Side-chain swaps in a nanobody against an LprI family protein

The target was a lysozyme inhibitor LprI family protein from Bacillaceae.

Target sequence: MERSLVEFEKALENGTTVEMKQAQGDIFTRWDNMLNEIYQVLEEQLSPRDMDKLREEQRNWIKYRDETAKEAASKYEGGTMESLEYISTQAGLTKERCYELVEGYME

Starting nanobody, numbered sequentially along the chain: QVQLQESGGGLVQPGGSLRLSCAASGDFFSFPPKGWYRQSPGKQRELVATIRPLGITDHVYSVKGRFTISRENAKNAWYLQMNSLKPEDTGVYYCHAKAYNGQESWGQGTQVTVSS

Co-folded model of the target and the binder:
Amino acid sequence: MERSLVEFEKALENGTTVEMKQAQGDIFTRWDNMLNEIYQVLEEQLSPRDMDKLREEQRNWIKYRDETAKEAASKYEGGTMESLEYISTQAGLTKERCYELVEGYME
Amino acid sequence: QVQLQESGGGLVQPGGSLRLSCAASGDFFSFPPKGWYRQSPGKQRELVATIRPLGITDHVYSVKGRFTISRENAKNAWYLQMNSLKPEDTGVYYCHAKAYNGQESWGQGTQVTVSS
């Protein structure tokens, strides 16, 4: 009885992690699509000089996002939470970037 | 090249209030996180508060409830509202931003003195 409950609880934790990762992956995809749409609008509206600066900033931001997500995930290295923390951090940072671009360049 | 300029420091009585402003100028920039640091006499520079694009803020424990960081994205500016000031808040306050390539920018500092 008690051994079965411990095994059941571990299965619930793993199932919850998979569901949370799937949800965070969906959230990331929605914000990534939004970011691409924002970027396309800015490409049409910004001067060539300002757009060149944005391209460089975006390349640096992508590295920052992925390095930050890797760093956040590293506290769970070797566990089931590693990939969840990675995608959750990516999704959050991508959402923040969308707002940053709109607020900084679009009004 | 990005330049940061603080304003709003000065002399104030204990219990008083000041509002610090940081204005960013220069070429195209976007700096999360944005923040305020201070350096008291005889101490190392310490973080006071940070703000992220969605208005997510963090404050060092000693100023929670008294100081509030905020930003105006359209002006490339951020602020520190300092209420209920105490003598231990005396120091030079610096605004700070870190570019996504890791490059940091600092203001020249503004003096805040809390004294009767």

Every structure and binding effect described here was computed, and none was measured.

The first design changed the nanobody's aspartate 58 to asparagine, at a CDR2 position with no steady hold on the target. Predicted binding was weaker, and the starting sequence remained the working design. The variant could not be placed reliably on the target, a result the contacts do not explain.

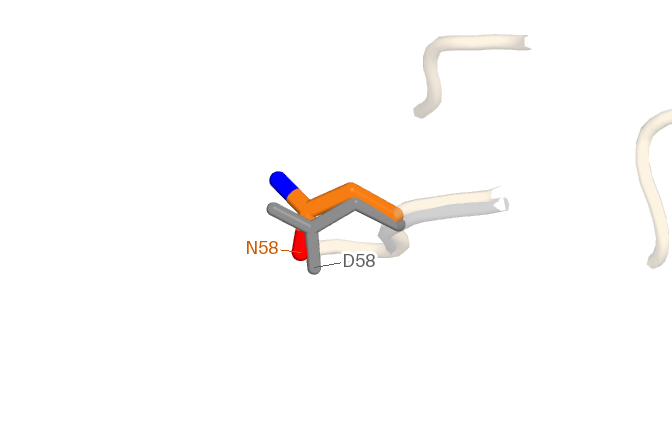
Aspartate 58 to asparagine, with no target residue near enough to draw; close-ups show old side chains in gray, new ones in orange and target residues in blue. Dashes in these pictures mark polar contacts in a single prediction; the description keeps to bonds found in a majority of the models.

Two CDR1 swaps came next, serine 30 to arginine and proline 33 to glycine. The serine had hydrogen-bonded to the target's Glu57, Arg97 and Glu100, while the proline had no lasting contact. Computed binding was about unchanged, and neither swap was kept. Arg30 retained the backbone hydrogen bond to Glu57 and traded the others for one to the backbone of the target's Gly104, perhaps an even exchange. Gly33 made no steady contact.

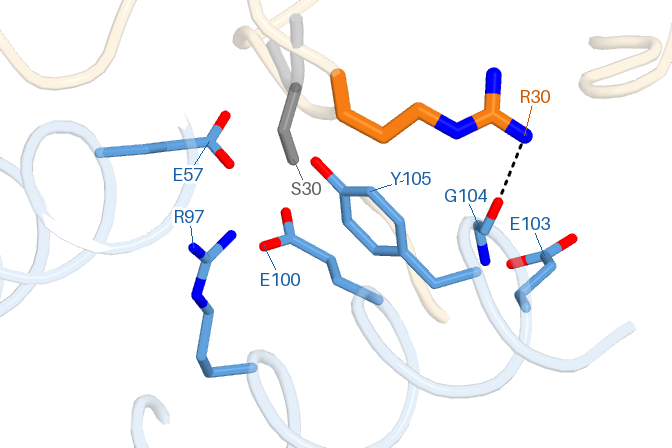
Serine 30 to arginine, with the target's Glu57, Arg97, Glu100 and Gly104.

In CDR3, one design changed tyrosine 100 to asparagine. The tyrosine had rested against the target's Asn60, Trp61, Tyr64 and Glu100, and hydrogen-bonded to that glutamate. The modelled interaction got much weaker, with no dependable binding pose. Asparagine can form hydrogen bonds, but it probably lacked the reach and broad ring needed to cover this partly aromatic patch.

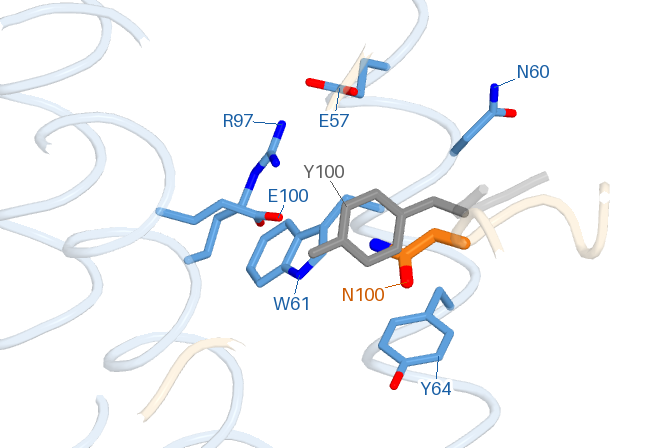
Tyrosine 100 to asparagine, with the target's Asn60, Trp61, Tyr64 and Glu100.

A CDR2 design combined arginine 52 to histidine with leucine 54 to tyrosine. The arginine had formed a salt bridge with the target's Glu96, and the leucine had lain against Lys95, Glu96 and Tyr99. Predicted binding fell sharply. No trustworthy pose emerged. A shorter, mostly neutral histidine could have broken the salt bridge, or the tyrosine could have fitted poorly.

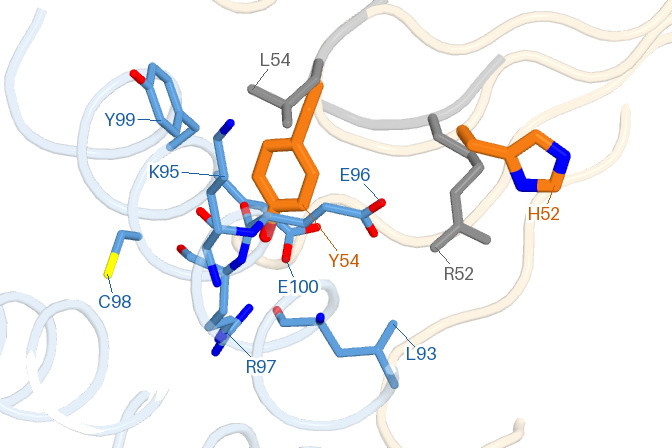
Arginine 52 to histidine and leucine 54 to tyrosine, with the target's Lys95, Glu96 and Tyr99.

Aspartate 27 to glutamate, in CDR1, was then paired with arginine 52 to glutamate. The original residues had formed salt bridges with the target's Arg49 and Glu96, respectively. The modelled interface deteriorated greatly, leaving the nanobody's position uncertain. The first swap preserved a charge, whereas the second reversed one beside Glu96 and was the likelier cause, although the pair did not separate them.

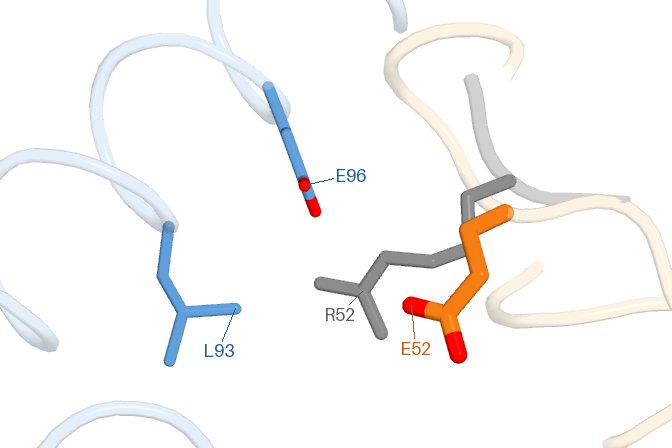
Arginine 52 to glutamate, with the target's Leu93 and Glu96.

Another design changed proline 33 to leucine, at a CDR1 site that had no regular contact with the target. Computed binding went up greatly, and this became the working design. Leu33 settled against the target's Tyr64, and the pose shifted. The nanobody's Phe29 now met the target's Glu103 and Gly104, while its Ser30 lost the hydrogen bonds to Arg97 and Glu100, and its Asp27 came near the like-charged Glu57. The added nonpolar packing apparently outweighed these costs. Glycine had brought no gain in the earlier pair, which suggests that the leucine side chain mattered beyond the removal of proline.

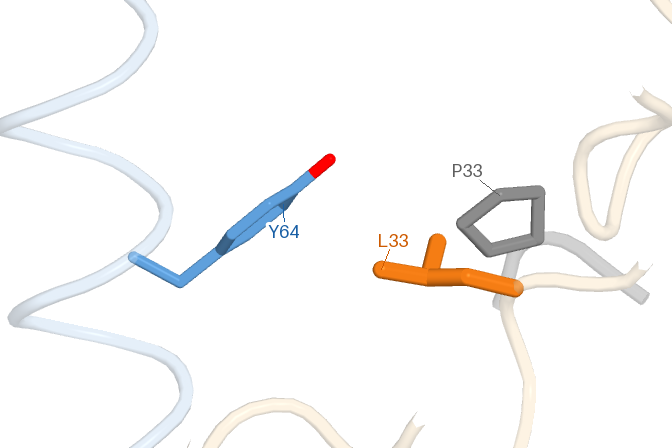
Proline 33 to leucine, with the target's Tyr64.

On that background, phenylalanine 28 to tyrosine was combined with proline 53 to threonine. In the shifted pose Phe28 of CDR1 had no steady partner, while Pro53 of CDR2 lay against the target's Glu96 and Glu100. The modelled interaction got stronger, and both swaps entered the working design. Thr53 kept the packing and added a backbone hydrogen bond to Glu96 and a hydrogen bond to Glu100. The nanobody's Tyr100 also reached the target's Arg97, and its Asp27 no longer sat close to Glu57. Unlike proline, threonine offers a backbone NH and a hydroxyl to acidic neighbours. That plausibly explains the gain, since Tyr28 found no steady partner, but neither swap was tested alone.

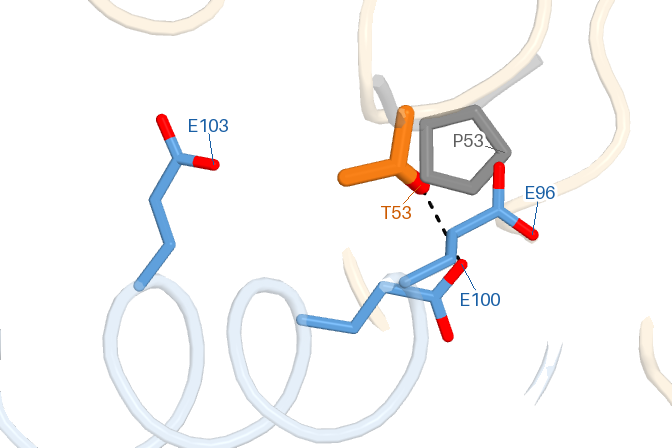
Proline 53 to threonine, with the target's Glu96, Glu100 and Glu103.

The neighbouring CDR2 residue was changed from leucine 54 to lysine. The leucine had been nestled against the target's Lys95, Glu96 and Tyr99. Predicted binding was weaker, so leucine stayed. Lys54 touched only Tyr99, and the nanobody's Thr53 lost its packing and backbone hydrogen bond with Glu96. Despite the nearby acid, this site seemed to prefer a compact nonpolar group that held the loop in place.

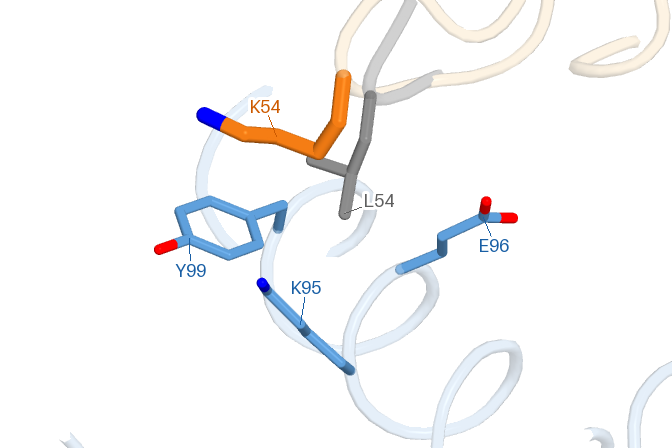
Leucine 54 to lysine, with the target's Lys95, Glu96 and Tyr99.

Threonine 53 to alanine and tyrosine 100 to alanine were made together. The threonine had bonded to the target's Glu96 and Glu100, and the tyrosine had spanned Asn60, Trp61, Tyr64, Arg97 and Glu100. Computed binding went down steeply, and no convincing pose remained. Both swaps removed a hydroxyl directed at the target's Glu100, and the second also removed the ring, so either could have contributed.

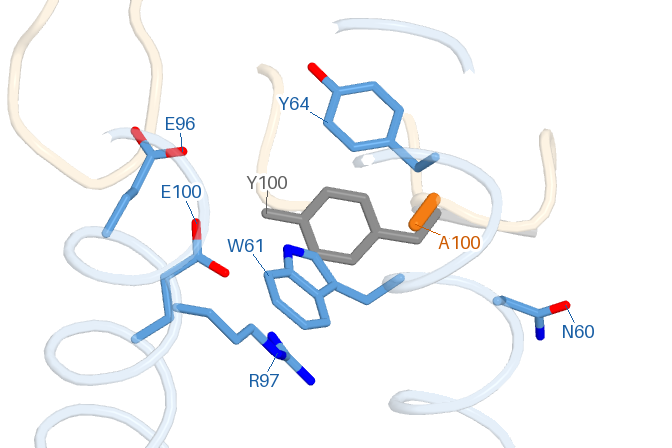
Tyrosine 100 to alanine, with the target's Asn60, Trp61, Tyr64, Arg97 and Glu100.

In CDR1, phenylalanine 29 to threonine accompanied serine 30 to glutamate. The phenylalanine had covered the target's Glu103 and Gly104, and the serine now had hydrogen bonds to Lys53 and Glu57. The modelled interface deteriorated markedly. Thr29 only grazed the target's Glu57, and Glu30 pressed against the like-charged Glu100. The pose moved, bringing the nanobody's Tyr28 onto the target's Glu100, Gly104 and Tyr105, but Leu33 lost its packing on Tyr64 and Arg52 lost its hydrogen bond to Tyr64 and packing on Glu96. Charge repulsion and the missing ring may both have displaced the loop.

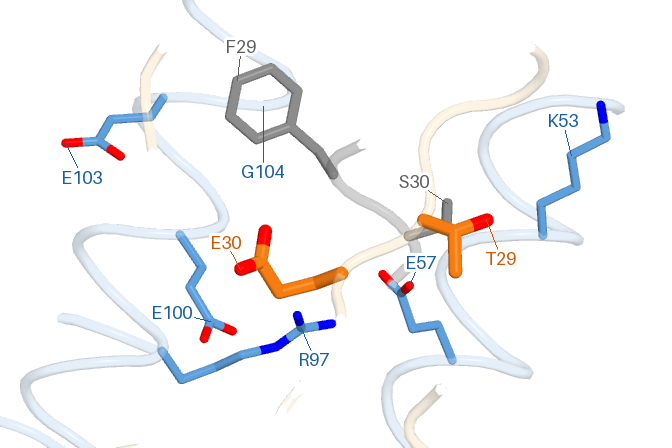
Phenylalanine 29 to threonine and serine 30 to glutamate, with the target's Glu57, Glu100, Glu103 and Gly104.

Arginine 52 to tyrosine was tried with tyrosine 100 to isoleucine. In the working design, the arginine packed and formed a salt bridge with the target's Glu96 and hydrogen-bonded to Tyr64, while the tyrosine occupied the patch around Trp61. Predicted binding was far weaker. The complex had no well-defined arrangement, perhaps because a positive charge and a flat, hydrogen-bonding ring were lost at once.

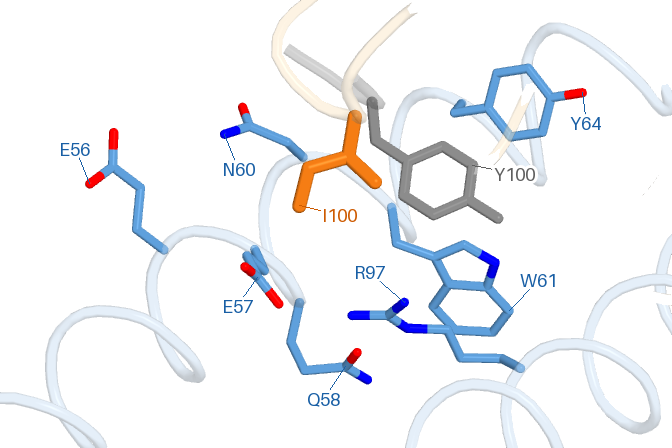
Tyrosine 100 to isoleucine, with the target's Asn60, Trp61, Tyr64 and Arg97.

A single swap, arginine 52 to methionine, replaced the CDR2 residue that linked the target's Glu96 and Tyr64. The modelled interaction weakened greatly, and the nanobody found no reliable pose. Methionine is also long and flexible, so the result suggests that arginine's charged, hydrogen-bonding tip was the important part.

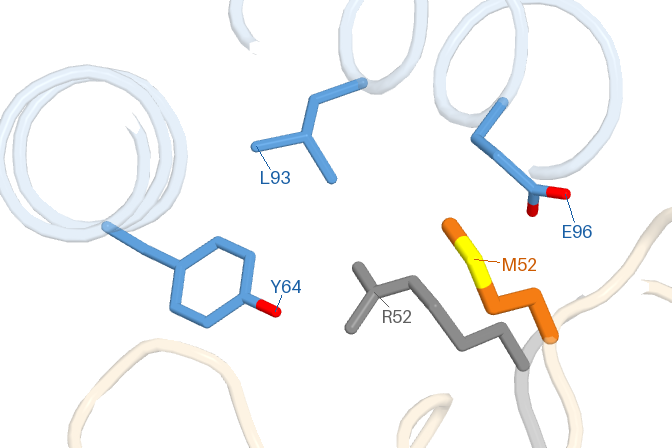
Arginine 52 to methionine, with the target's Tyr64, Leu93 and Glu96.

Tyrosine 100 to arginine was also made on its own, where the CDR3 ring had lain among the target's Asn60, Trp61, Tyr64, Arg97 and Glu100. Computed binding dropped a long way, with no credible pose. Arginine might in principle have paired with Glu100, but it brought a positive charge near Arg97 and probably could not reproduce the ring's fit.

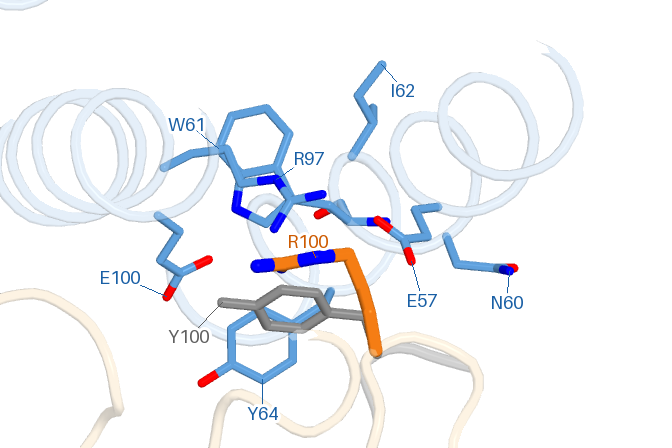
Tyrosine 100 to arginine, with the target's Asn60, Trp61, Tyr64, Arg97 and Glu100.

The next design changed arginine 52 to aspartate, again at the partner of the target's Glu96 and Tyr64. The modelled interface deteriorated severely. No pose could be assigned with confidence, as might be expected of a short acid facing a glutamate. Every replacement tried here lacked arginine's firm positive charge, the likely common cause.

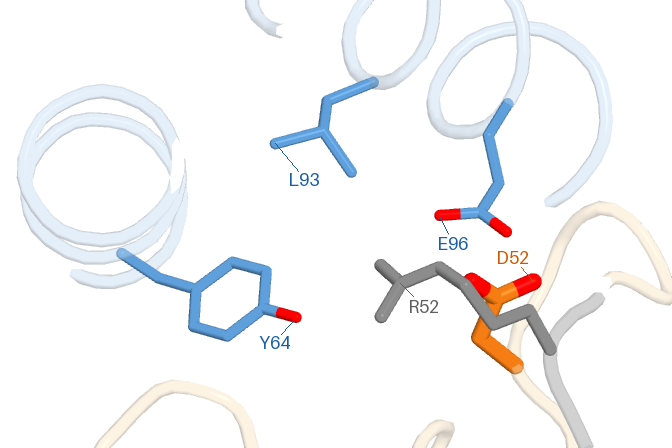
Arginine 52 to aspartate, with the target's Tyr64, Leu93 and Glu96.

Proline 32 to arginine, in CDR1, was combined with leucine 54 to phenylalanine. The proline had only brushed the target's Glu100, and the leucine had packed against Lys95, Glu96 and Tyr99. Predicted binding was much weaker. Phe54 kept the same partners and Arg32 reached the target's Tyr64, but the pose shifted. The nanobody's Phe29 left Glu103 and Gly104, and its Ser30 lost the hydrogen bond to the target's Lys53 while gaining a backbone one to Glu57. Added bulk at either site may have unseated CDR1.

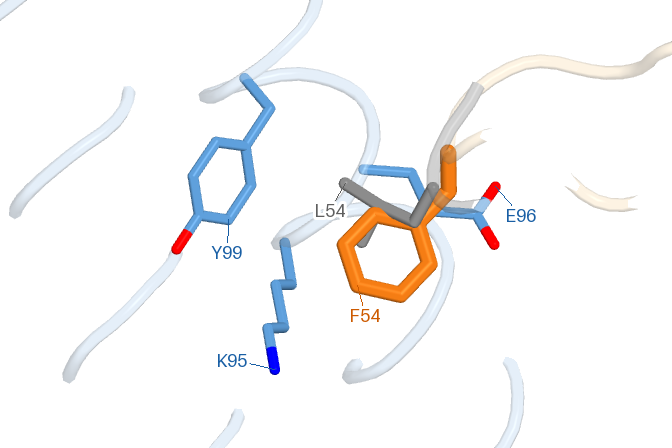
Leucine 54 to phenylalanine, with the target's Lys95, Glu96 and Tyr99.

One design joined phenylalanine 29 to tryptophan with tyrosine 100 to aspartate. The old rings had contacted the target's Glu103 and Gly104 and the patch around Trp61, respectively. Computed binding went down heavily, and the pose was unresolved. Aspartate removed the ring and would have put a negative charge near the target's Glu100, which could account for the loss whatever the tryptophan did.

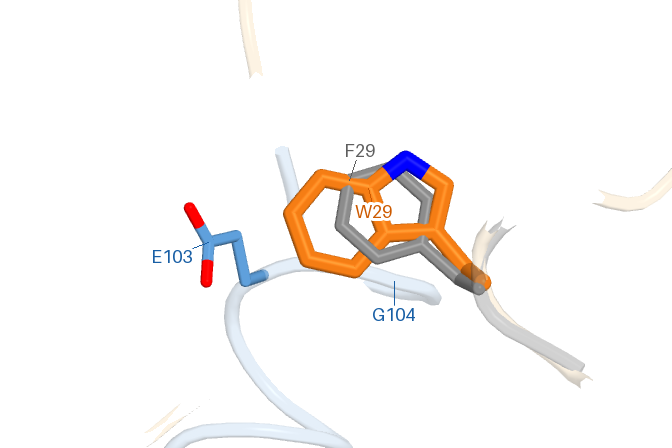
Phenylalanine 29 to tryptophan, with the target's Glu103 and Gly104.

Threonine 53 to arginine altered the CDR2 residue that packed and hydrogen-bonded with the target's Glu96 and Glu100. The modelled interaction got far weaker. Arg53 kept the packing and the backbone bond to Glu96 and even formed a salt bridge with the target's Glu103, but the hydrogen bond to Glu100 disappeared. The nanobody also lost the contacts of Phe29 with Gly104, Ser30 with Glu57 and Arg52 with Tyr64. The long side chain apparently disturbed more than its salt bridge repaid.

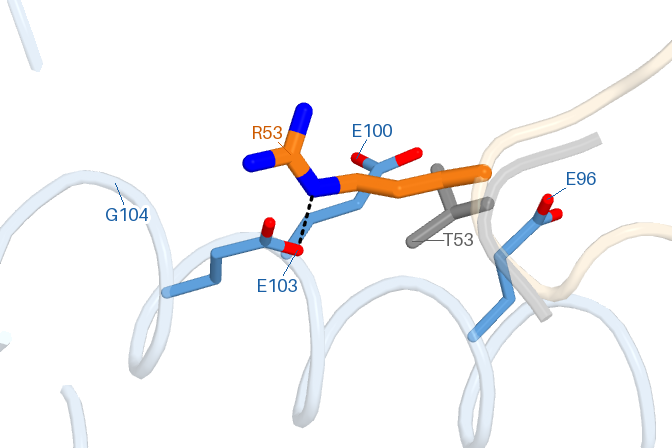
Threonine 53 to arginine, with the target's Glu96, Glu100 and Glu103.

Phenylalanine 29 to tryptophan was also paired with leucine 54 to arginine. The phenylalanine had sat on the target's Glu103 and Gly104, and the leucine on Lys95, Glu96 and Tyr99. The modelled interface deteriorated substantially. Trp29 had no steady contact, and Arg54 lay against Glu103 and Gly104 instead of leucine's partners. The nanobody's Thr53 came away from Glu96, and its Tyr100 from Arg97. As with lysine, a long cation at position 54 may have loosened CDR2, though tryptophan's bulk could share the blame.

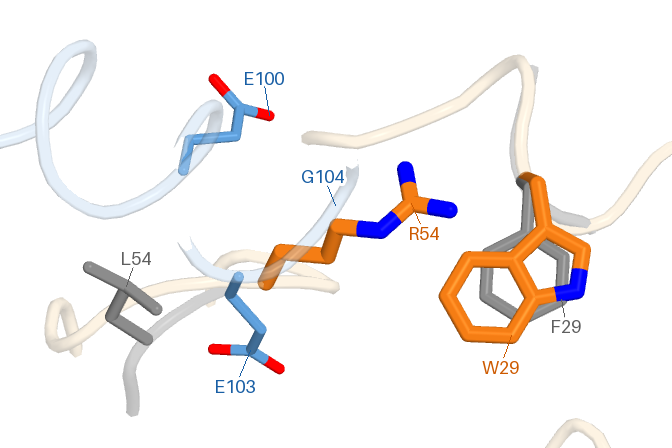
Phenylalanine 29 to tryptophan and leucine 54 to arginine, with the target's Glu100, Glu103 and Gly104.

Serine 30 to tyrosine was made with proline 32 to asparagine, both in CDR1. The serine had hydrogen-bonded to the target's Lys53 and Glu57, and the proline had lightly touched Glu100. Predicted binding was far weaker, without a dependable pose. Size alone is a poor explanation, since arginine had been tolerated at position 30 in an earlier pair. A rigid ring there, or a loop freed of its proline, may have been responsible.

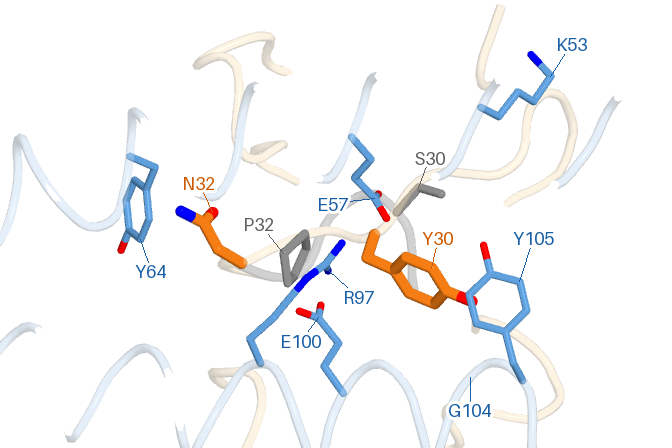
Serine 30 to tyrosine and proline 32 to asparagine, with the target's Lys53, Glu57 and Glu100.

The best design overall carried phenylalanine 28 to tyrosine, proline 33 to leucine and proline 53 to threonine. Its predicted binding was far stronger than that of the starting nanobody, and its interface was modelled with confidence.

Final sequence: QVQLQESGGGLVQPGGSLRLSCAASGDYFSFPLKGWYRQSPGKQRELVATIRTLGITDHVYSVKGRFTISRENAKNAWYLQMNSLKPEDTGVYYCHAKAYNGQESWGQGTQVTVSS

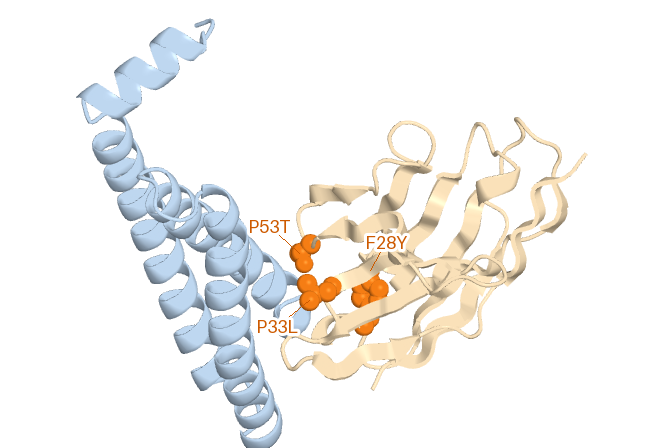
The final complex, with the target in pale blue, the nanobody in pale orange and the side chains that differ from the start as orange spheres.

On this helical, largely acidic face, the predictions favored tyrosine at nanobody position 100, with its ring against the target's Asn60, Trp61, Tyr64 and Arg97 and a hydrogen bond to Glu100. They also favored arginine at 52, linking the target's Glu96 and Tyr64. Single swaps at either position brought large predicted losses. Around them, the preferred nanobody residues were leucine at 33 against Tyr64, a small hydrogen-bond donor such as threonine at 53 beside Glu96 and Glu100, and leucine at 54 against Lys95, Glu96 and Tyr99. Phenylalanine at 29, over the target's Glu103 and Gly104, and serine at 30, by Lys53 and Glu57, were supported less directly, having been changed only in pairs.

The predictions disfavored acids facing the target's Glu96 or Glu100, loss of the ring at nanobody position 100, and long cations at positions 53 and 54. Even on an acidic surface, they favored side chains that fitted without disturbing neighbouring contacts over added positive charge.